Designing an antibody Fv against an excisionase family DNA binding domain

The target is an excisionase family DNA binding domain from Mycolicibacterium, whose residues carry no prefix: MSQDRVRLDAVGDMLTTAQAAKLLGVSQNSIRRYARDGLIPAHKVGKRLLRFRRDDLIRLISKSDKSA

The starting Fv, with heavy (H:) and light (L:) chains each numbered sequentially: VH: EVQLLESGGGLVQPGGSLRLSCAASGFTVDEYDMSWVRQAPGKGLEWVSSIFFEEDFTYYADSVKGRFTISRDNSKNTLYLQMNSLRAEDTAVYYCARHAENPPNEPPEDDVWGQGTTVTVSS VL: QAVLTQPASLSASPGASASLTCTLRSGISVGGRAIYWYQQKPGSPPQYLLRYLSDSTKQQGSGVPSRFSGSKDASANAGILLISGLQSEDEADYYCMISHDDSDVFGGGTKLTVL

Computed backbone of the complex, before any changes:
């Protein structure tokens, strides 16, 4: 089983919902809906926690007007 | 099979209260975002309230804020809607819905809807 | 101005195609938002059809025929549900939905008649 994504990202590349919300300037509820919609890939940790890759959030900011 | 079954609807006077229940089977309610959606007679669908699986965050339509409370009891695998200070415009069929998940490491899952329970608010 | 606007009704012949639109209010871009589609037959609850964010991020509901598909028309600021090869059982109300800010919002619905 691959464990490298989780362990490598524990230092700072993986953000919580609160940290993602602060980075994008939106509410935490918006981040949860973006995850539900698939706009931001979200990594479910355990049953009920979400984590986000910093690079995916930065890509969203850079491409905010793009569709598809 | 994933199923949702609502109950607790009925006839109530304005100002009254009801609690709706949504029993889930085939999945665990605290692992999914869940919603209540209503449909007044002859009208379209109107979102009422949602609860996110992460930290049980809740949010509400402006028309019900302060009057309705969404919650769940994980030991009974059941979602609730407590409705207080009911008004005639709350008359509707109330649906429970499980939102689609889009997990990056697993196949996406469907939205699932229940059969609905009818609330009538009338003098 | 409504957040989502759908035409109230649409008619099409068996075997033809129907294109159901869901137009977002000016100031709310269809880009970057998933459009959810639901079918409702008289006396029944809504049924999930599909969601569409982009060609790379979309999902067909289980058991929904491939003749149902989602897309977007960016120039019209609209989501689109295409139903090809129309059958009589496709006669129903169709609702679109988006998540916007701290709300989920439905369109007013389109009644599709298959003549």
């Amino acid at each position: 089983m691959s464990q490298d994504r989780v362990r490598l990202d524990a230092v700072g590349d993986m953000l919580t919902t609160a940290q993602a919300a602060k980075l994008l300037g939106v509410s935490q509820n918006s981040i949860r809906r973006y995850a539900r919609d698939g706009l931001i890939p979200a990594h479910k940790v355990g049953k009920r926690l979400l984590r986000f890759r910093r690079d995916d959030l930065i890509r969203l900011i850079s491409k905010s007007d793009k569709s598809a | 099979e994933v199923q949702l079954l609502e109950s607790g609807g009925g006839l109530v006077q304005p100002g009254g209260s009801l609690r709706l229940s949504c029993a889930a089977s085939g999945f665990t309610v605290d692992e999914y975002d869940m919603s209540w959606v209503r449909q007044a007679p002859g009208k379209g669908l109107e979102w009422v309230s949602s609860i996110f699986f992460e930290e049980d965050f809740t949010y509400y339509a402006d028309s019900v804020k302060g009057r309705f409370t969404i919650s769940r009891d994980n030991s009974k695998n059941t979602l609730y809607l407590q409705m207080n200070s009911l008004r005639a415009e709350d008359t509707a069929v109330y649906y429970c819905a499980r939102h689609a998940e889009n997990p990056p490491n697993e196949p996406p899952e469907d939205d699932v809807w229940g059969q609905g329970t009818t609330v009538t608010v009338s003098s | 101005q409504a957040v989502l606007t759908q035409p109230a009704s649409l008619s099409a012949s068996p075997g033809a195609s129907a294109s159901l639109t869901c137009t977002l209010r000016s100031g709310i871009s269809v880009g970057g938002r998933a459009i959810y589609w639901y079918q409702q037959k008289p006396g029944s609850p809504p049924q999930y059809l599909l969601r569409y964010l982009s060609d790379s991020t979309k999902q067909q509901g289980s058991g929904v025929p491939s003749r149902f598909s989602g897309s977007k028309d960016a120039s019209a600021n609209a989501g689109i549900l295409l139903i090809s090869g129309l059958q009589s059982e496709d006669e129903a109300d169709y609702y679109c939905m988006i998540s916007h800010d701290d709300s989920d919002v439905f369109g007013g619905g389109t009644k599709l008649t298959v003549l």

All structures and binding effects described here are computed, and none is measured.

Problem 1. H:Asn102, in CDR-H3, only grazes the target's Gly38. What does H:Asn102Pro do to predicted binding?

Solution. It comes out ahead in the prediction and becomes the running best. The proline rests against Ala35, while neighbouring H:Pro103 gains contact with Gly38 and a backbone hydrogen bond to Ala42. A less polar side chain probably helps the loop settle against this end of the target helix.

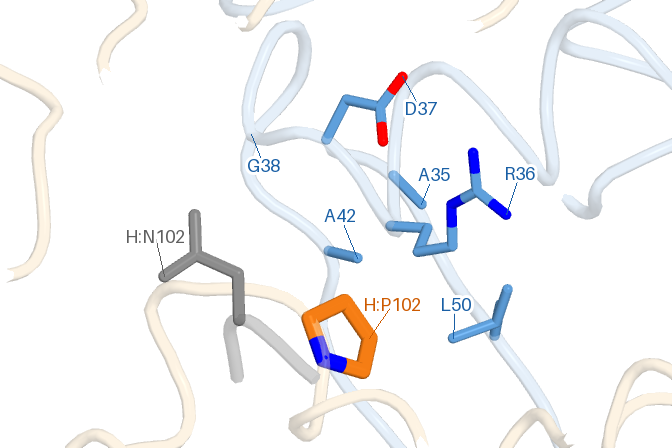
H:Asn102Pro near Ala35, Gly38 and Ala42, with the old side chain gray, the new one orange and target residues blue. Each close-up shows one of several predicted models, with close polar atoms joined by dashes; the text counts only contacts that most of the models share.

Problem 2. H:Phe52 in CDR-H2 lies against Arg32, and L:Ala34 in CDR-L1 against Asp37. How does H:Phe52Tyr/L:Ala34Pro fare?

Solution. The pair is predicted to diminish binding greatly and is dropped. Both positions keep their partners, and the proline adds Leu39, but H:Pro103 loses its bond to Ala42 and L:Thr57 leaves Gly38. Proline may distort CDR-L1, or the added hydroxyl may fit poorly; this round cannot separate the two.

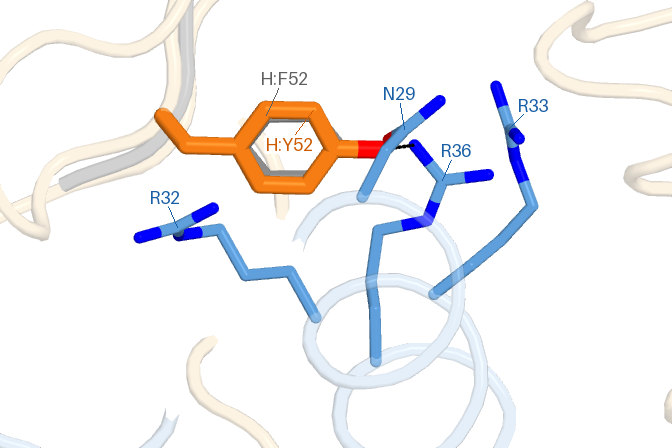
H:Phe52Tyr with target residues Asn29, Arg32, Arg33 and Arg36.

Problem 3. What if H:Phe52Thr alone replaces the ring on Arg32 with a small polar side chain?

Solution. The variant comes out far behind in the prediction, so the running best stands. Its placement on the target is too uncertain to read contacts from. Losing the ring may remove support that this particular design needs.

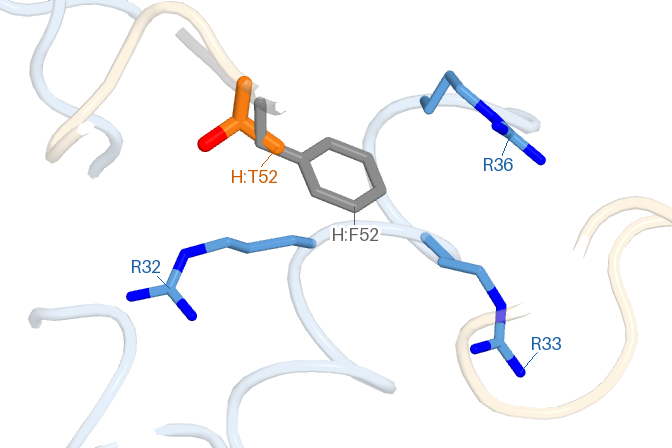
H:Phe52Thr laid onto the earlier design's pose, beside target residues Arg32, Arg33 and Arg36.

Problem 4. H:Phe53 nestles among Lys44, Arg48 and Leu50, its backbone hydrogen bonded to Arg48, and H:Pro104 touches Pro41. What follows from H:Phe53Leu/H:Pro104Leu?

Solution. Predicted binding diminishes sharply, and neither substitution is kept. The modelled complex is unreliable, so contacts offer no explanation. Leucine may cover the Leu50 patch less well than a flat ring, though the CDR-H3 change could also contribute.

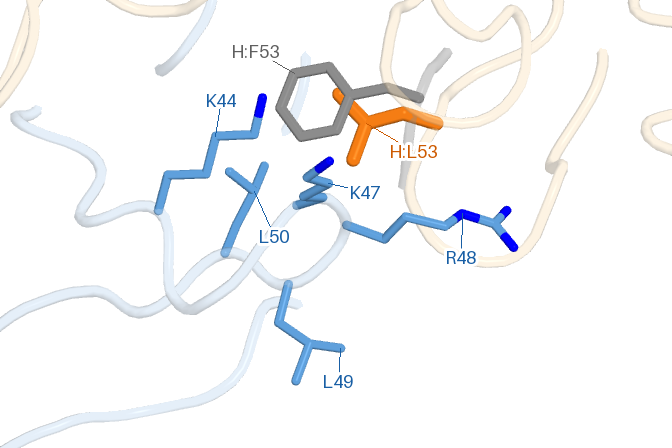
H:Phe53Leu with target residues Lys44, Arg48 and Leu50.

Problem 5. H:Phe57 leans on Arg32, while H:Pro103 touches Gly38 and shares a backbone hydrogen bond with Ala42. Where does H:Phe57Asp/H:Pro103Phe land?

Solution. It is predicted to boost binding, and both substitutions join the running best. H:Asp57 forms a salt bridge with Arg32, and H:Phe103 spreads over Ala42, His43, Lys44 and Leu50. Nearby, H:Glu101 trades a salt bridge with Lys44 for contact with Ala35 and Arg36, and H:Pro102 shifts from Ala35 to Arg36. Charge pairing and fuller coverage of the target's strands are both plausible causes.

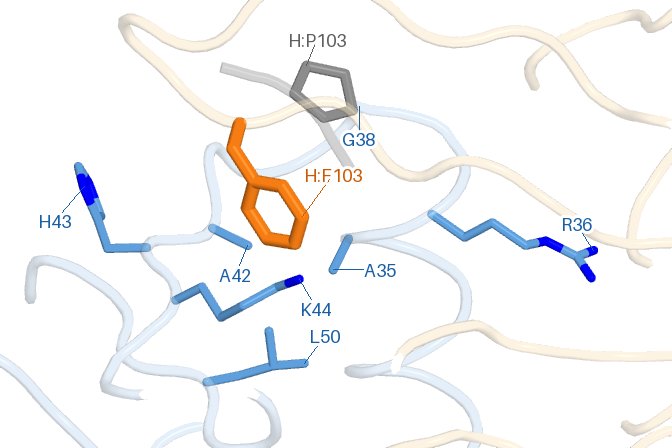
H:Pro103Phe with target residues Ala42, His43, Lys44 and Leu50.

Problem 6. H:Phe53 now contacts Arg48 and Leu50, and H:His99 sits against Arg36. What is the effect of H:Phe53Asp/H:His99Gln?

Solution. This pair falls far behind in the prediction and is set aside. Glutamine still touches Arg36, and aspartate retains the backbone bond to Arg48, but the ring's packing against Arg48 and Leu50 is gone. That loss is the likelier cause: even near basic residues, an acid may be a poor replacement for a broad nonpolar surface.

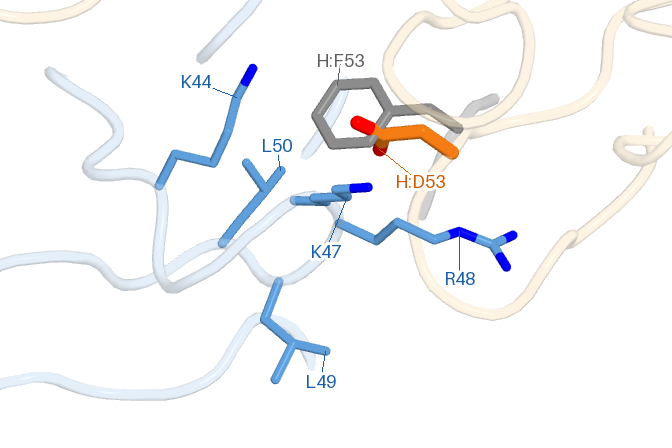
H:Phe53Asp with target residues Lys47, Arg48 and Leu50.

Problem 7. H:Pro102 rests on Arg36. Does H:Pro102Tyr change the prediction?

Solution. The two designs come out about level, and proline stays. Tyrosine contacts Asp37 and Gly38 instead, and L:Ser99 gains a hydrogen bond to Asp37. This suggests that having a surface to pack against the target matters more here than proline's rigidity.

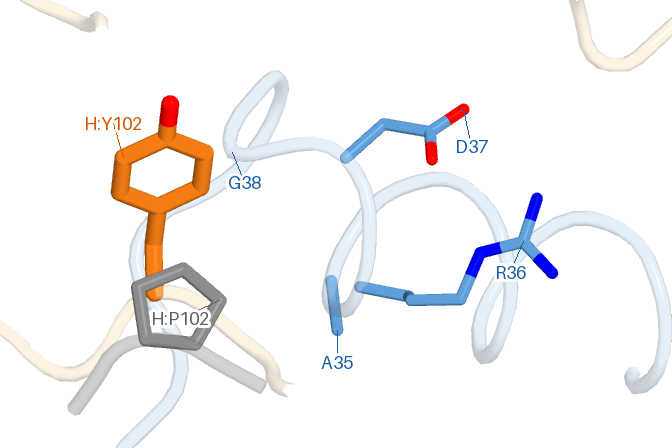
H:Pro102Tyr with target residues Arg36, Asp37 and Gly38.

Problem 8. L:Tyr36 hydrogen bonds to Asp37 and the backbone of Arg36, whereas L:Asp101 only skims Asn29 and Arg33. How does L:Tyr36Phe/L:Asp101Glu compare with the running best?

Solution. Predicted binding is essentially unchanged, and the pair is not adopted. Phenylalanine loses both hydrogen bonds and merely brushes those residues, while glutamate hardly reaches Arg33. The hydroxyl appears dispensable, perhaps because its bonds only repay the cost of taking polar groups out of water.

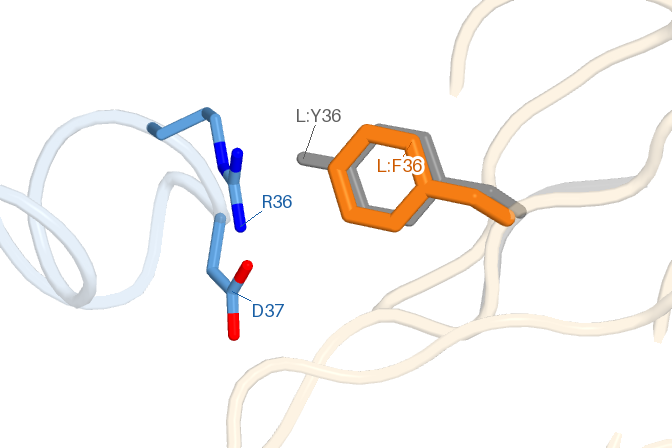
L:Tyr36Phe with target residues Arg36 and Asp37.

Problem 9. H:Asp30 touches Arg48 and bonds to it through the backbone, and L:Ala34 lies against Asp37. What comes of H:Asp30Val/L:Ala34Arg?

Solution. The prediction puts it far behind, and it is discarded. Valine keeps only the backbone bond. The arginine hydrogen bonds to the backbone of Arg36 and contacts Asp37, but L:Tyr36 loses its own bond to Arg36, H:Pro102 leaves Arg36 and H:Glu101 leaves Ala35. The long side chain may crowd its neighbours, and removing an acid beside Arg48 may add to the cost.

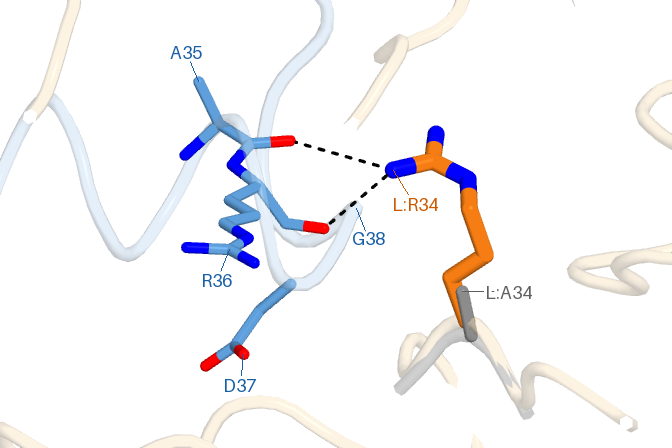
L:Ala34Arg near target residues Ala35, Arg36 and Asp37, with the old binder laid onto the new pose.

Problem 10. H:Pro102 contacts Arg36, and L:Asp104 in CDR-L3 forms salt bridges with Arg33 and Arg36. What happens with H:Pro102Asn/L:Asp104Glu?

Solution. The combination is predicted to diminish binding, so the running best holds. Asparagine finds no lasting contact, H:Glu101 comes off Ala35 and Arg36, and L:Glu104 bridges only to Arg36. Round 1 points to the asparagine as at least part of the cause, though the longer acid may contribute.

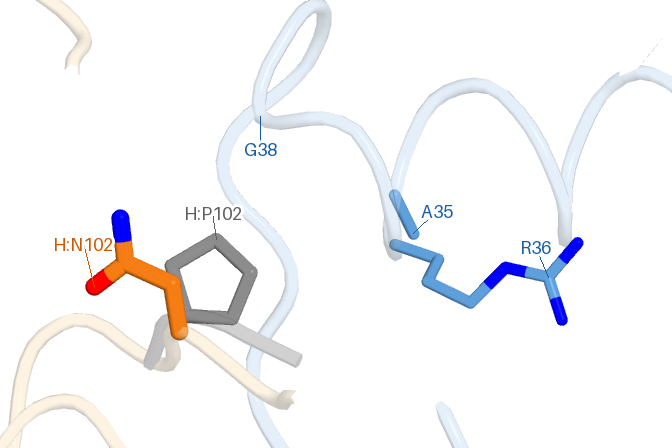
H:Pro102Asn with target residues Ala35, Arg36 and Gly38.

Problem 11. H:Phe52 lies across Arg32 and Arg33, and L:Gly32 in CDR-L1 scarcely meets Leu39. How does H:Phe52Thr/L:Gly32Phe turn out?

Solution. It comes out ahead in the prediction and is the new running best. Threonine still touches Arg32, while L:Phe32 packs against Leu39 and Ser67 and makes a backbone hydrogen bond to Arg33. The new nonpolar contact is an appealing explanation, since H:Phe52Thr alone falls far behind in round 3. However, H:Asp57 now also holds Arg32 and may make the ring at H:52 less necessary, so neither substitution can take sole credit.

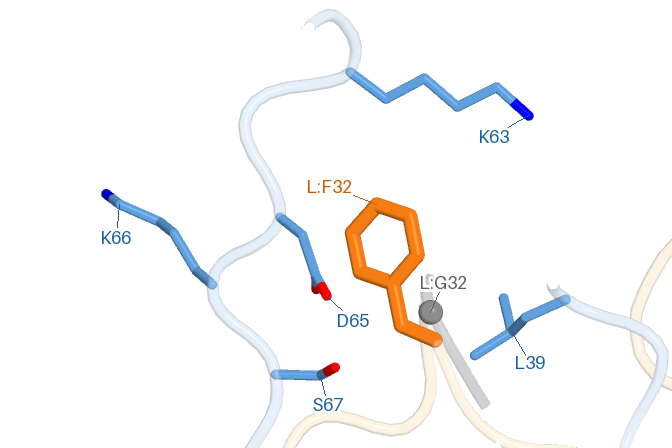
L:Gly32Phe with target residues Leu39, Lys63 and Ser67.

Problem 12. H:Glu101 touches Ala35 and Arg36, and H:Phe103 covers Ala42, Lys44 and Leu50. What does H:Glu101Thr/H:Phe103Val do?

Solution. The prediction is roughly a tie, and the running best is retained. Threonine keeps both contacts, so charge seems unnecessary there. Valine reaches only Lys44, which H:Phe53 now touches too, possibly offsetting the smaller side chain.

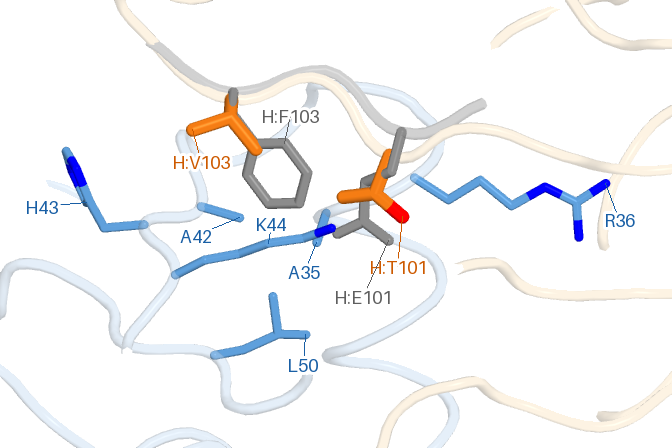
H:Glu101Thr/H:Phe103Val with target residues Ala35, Arg36, Ala42, Lys44 and Leu50.

Problem 13. H:Phe53 sits on Arg48 and Leu50. H:Glu54 forms a salt bridge with Arg32, hydrogen bonds to Thr17 and the Leu50 backbone, and packs against Leu50. What is predicted for H:Phe53Ile/H:Glu54Asp?

Solution. Binding is predicted to diminish greatly, and the pair is rejected. Isoleucine preserves the ring's partners. Aspartate keeps Thr17 and the Leu50 packing but loses the salt bridge and the backbone bond. Being one carbon shorter, it probably cannot span these partners, although a cost from isoleucine is not excluded.

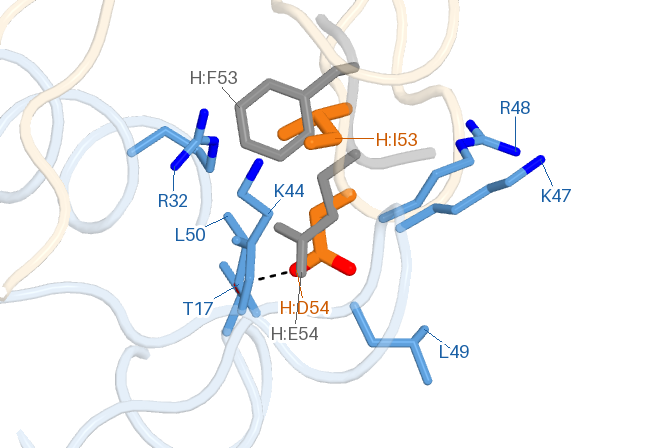
H:Phe53Ile/H:Glu54Asp with target residues Thr17, Arg32, Arg48 and Leu50.

Problem 14. H:Glu106 in CDR-H3 makes a salt bridge with Lys44. What results when H:Glu106Gln removes the charge?

Solution. Predicted binding holds about steady, and glutamate remains. Glutamine has no consistent partner, but Lys44 picks up contact with H:Phe53 and a hydrogen bond to the H:Glu31 backbone. These may compensate, or the bridge may simply be worth little.

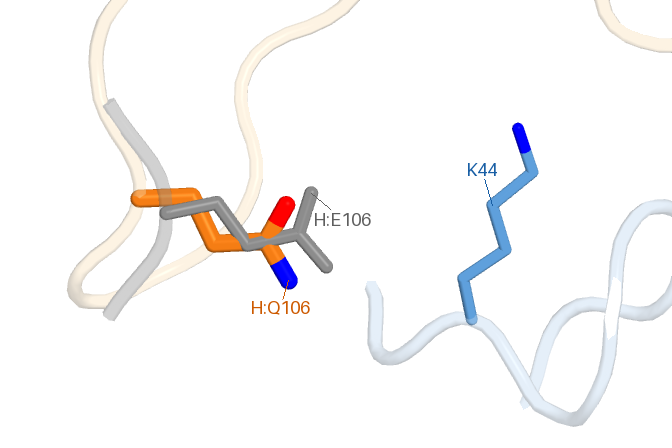
H:Glu106Gln with target residue Lys44.

Problem 15. H:Glu54 links Thr17, Arg32 and Leu50, while L:Arg33 sits near the like charge of the target's Arg33. How does H:Glu54Met/L:Arg33Lys perform?

Solution. It ends up far behind in the prediction and is not carried forward. Methionine touches Arg32 and Leu50 but makes none of glutamate's polar bonds. Lysine just grazes Asp37, and CDR-L1 loses hydrogen bonds to the target's Arg33 and Asp37. The missing carboxylate is a likely cause, possibly compounded by the light chain's losses.

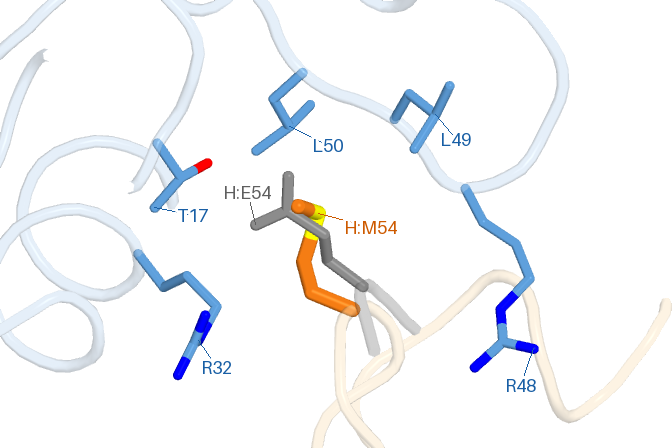
H:Glu54Met with target residues Thr17, Arg32 and Leu50.

Problem 16. H:Glu54 has those same partners, and H:Pro104 rests on His43. Where does H:Glu54Tyr/H:Pro104Met stand?

Solution. Far behind in the prediction, leaving the running best unchanged. Tyrosine lies against Arg32 and Leu50 without the polar bonds, and Arg32 exchanges H:Thr52 and H:Asp57 for salt bridges with H:Asp33 and H:Glu101. Methionine keeps His43 and adds Pro41 and a backbone bond to Ala42. Disruption around Arg32 probably outweighs these additions, though losing the proline may also matter.

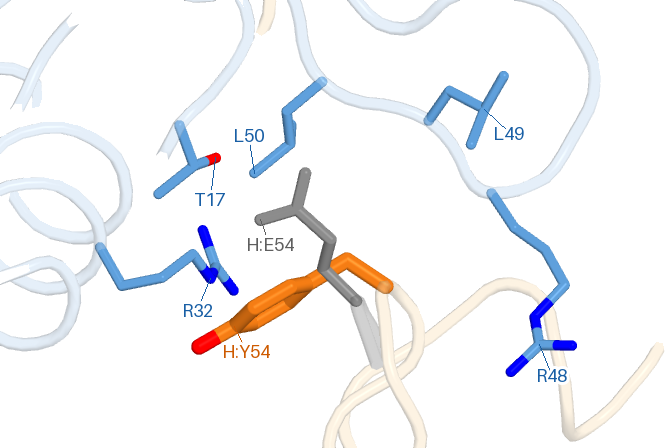
H:Glu54Tyr with target residues Thr17, Arg32 and Leu50.

The best design of the series, from round 11, carries H:Phe52Thr/H:Phe57Asp/H:Asn102Pro/H:Pro103Phe/L:Gly32Phe. It comes out far ahead of the start in the prediction, and its interface is modelled with confidence.

Its sequence is: VH: EVQLLESGGGLVQPGGSLRLSCAASGFTVDEYDMSWVRQAPGKGLEWVSSITFEEDDTYYADSVKGRFTISRDNSKNTLYLQMNSLRAEDTAVYYCARHAEPFPNEPPEDDVWGQGTTVTVSS VL: QAVLTQPASLSASPGASASLTCTLRSGISVGFRAIYWYQQKPGSPPQYLLRYLSDSTKQQGSGVPSRFSGSKDASANAGILLISGLQSEDEADYYCMISHDDSDVFGGGTKLTVL

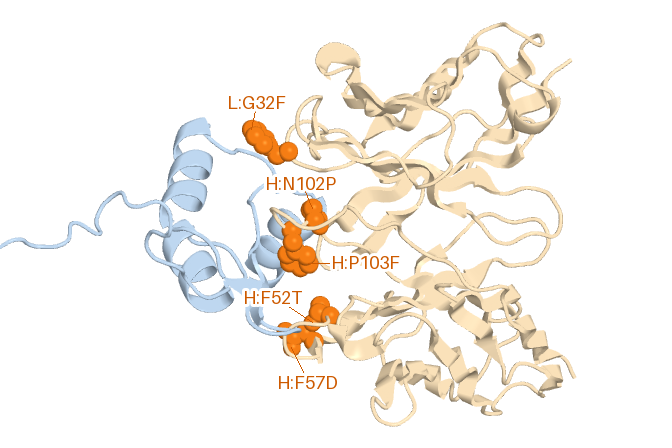
The whole final complex, with the target pale blue, the binder pale orange and side chains that differ from the start as orange spheres.

Against this target, the predictions favor well-placed acids facing its arginines, together with nonpolar cover for Leu39 and Leu50. CDR-H2 appears central, with glutamate at H:54 reaching Thr17, Arg32 and the Leu50 backbone, and phenylalanine at H:53 covering Arg48 and Leu50. Every replacement at either position falls far behind, though always alongside a second substitution.

At H:102, the predictions favor proline or tyrosine over asparagine. They also favor H:Asp57 with H:Phe103 and, in that setting, H:Thr52 with L:Phe32, each supported only as a pair. There seems to be latitude for smaller side chains at H:101 and H:103, a neutral one at H:106, and phenylalanine at L:36.

On evidence from paired substitutions, the predictions favor keeping a small alanine at L:34 against Asp37, and aspartates at H:30 and L:104 beside Arg48 and Arg36. They argue against proline or arginine at L:34, and most consistently against removing the ring at H:53 or shortening or neutralizing the acid at H:54.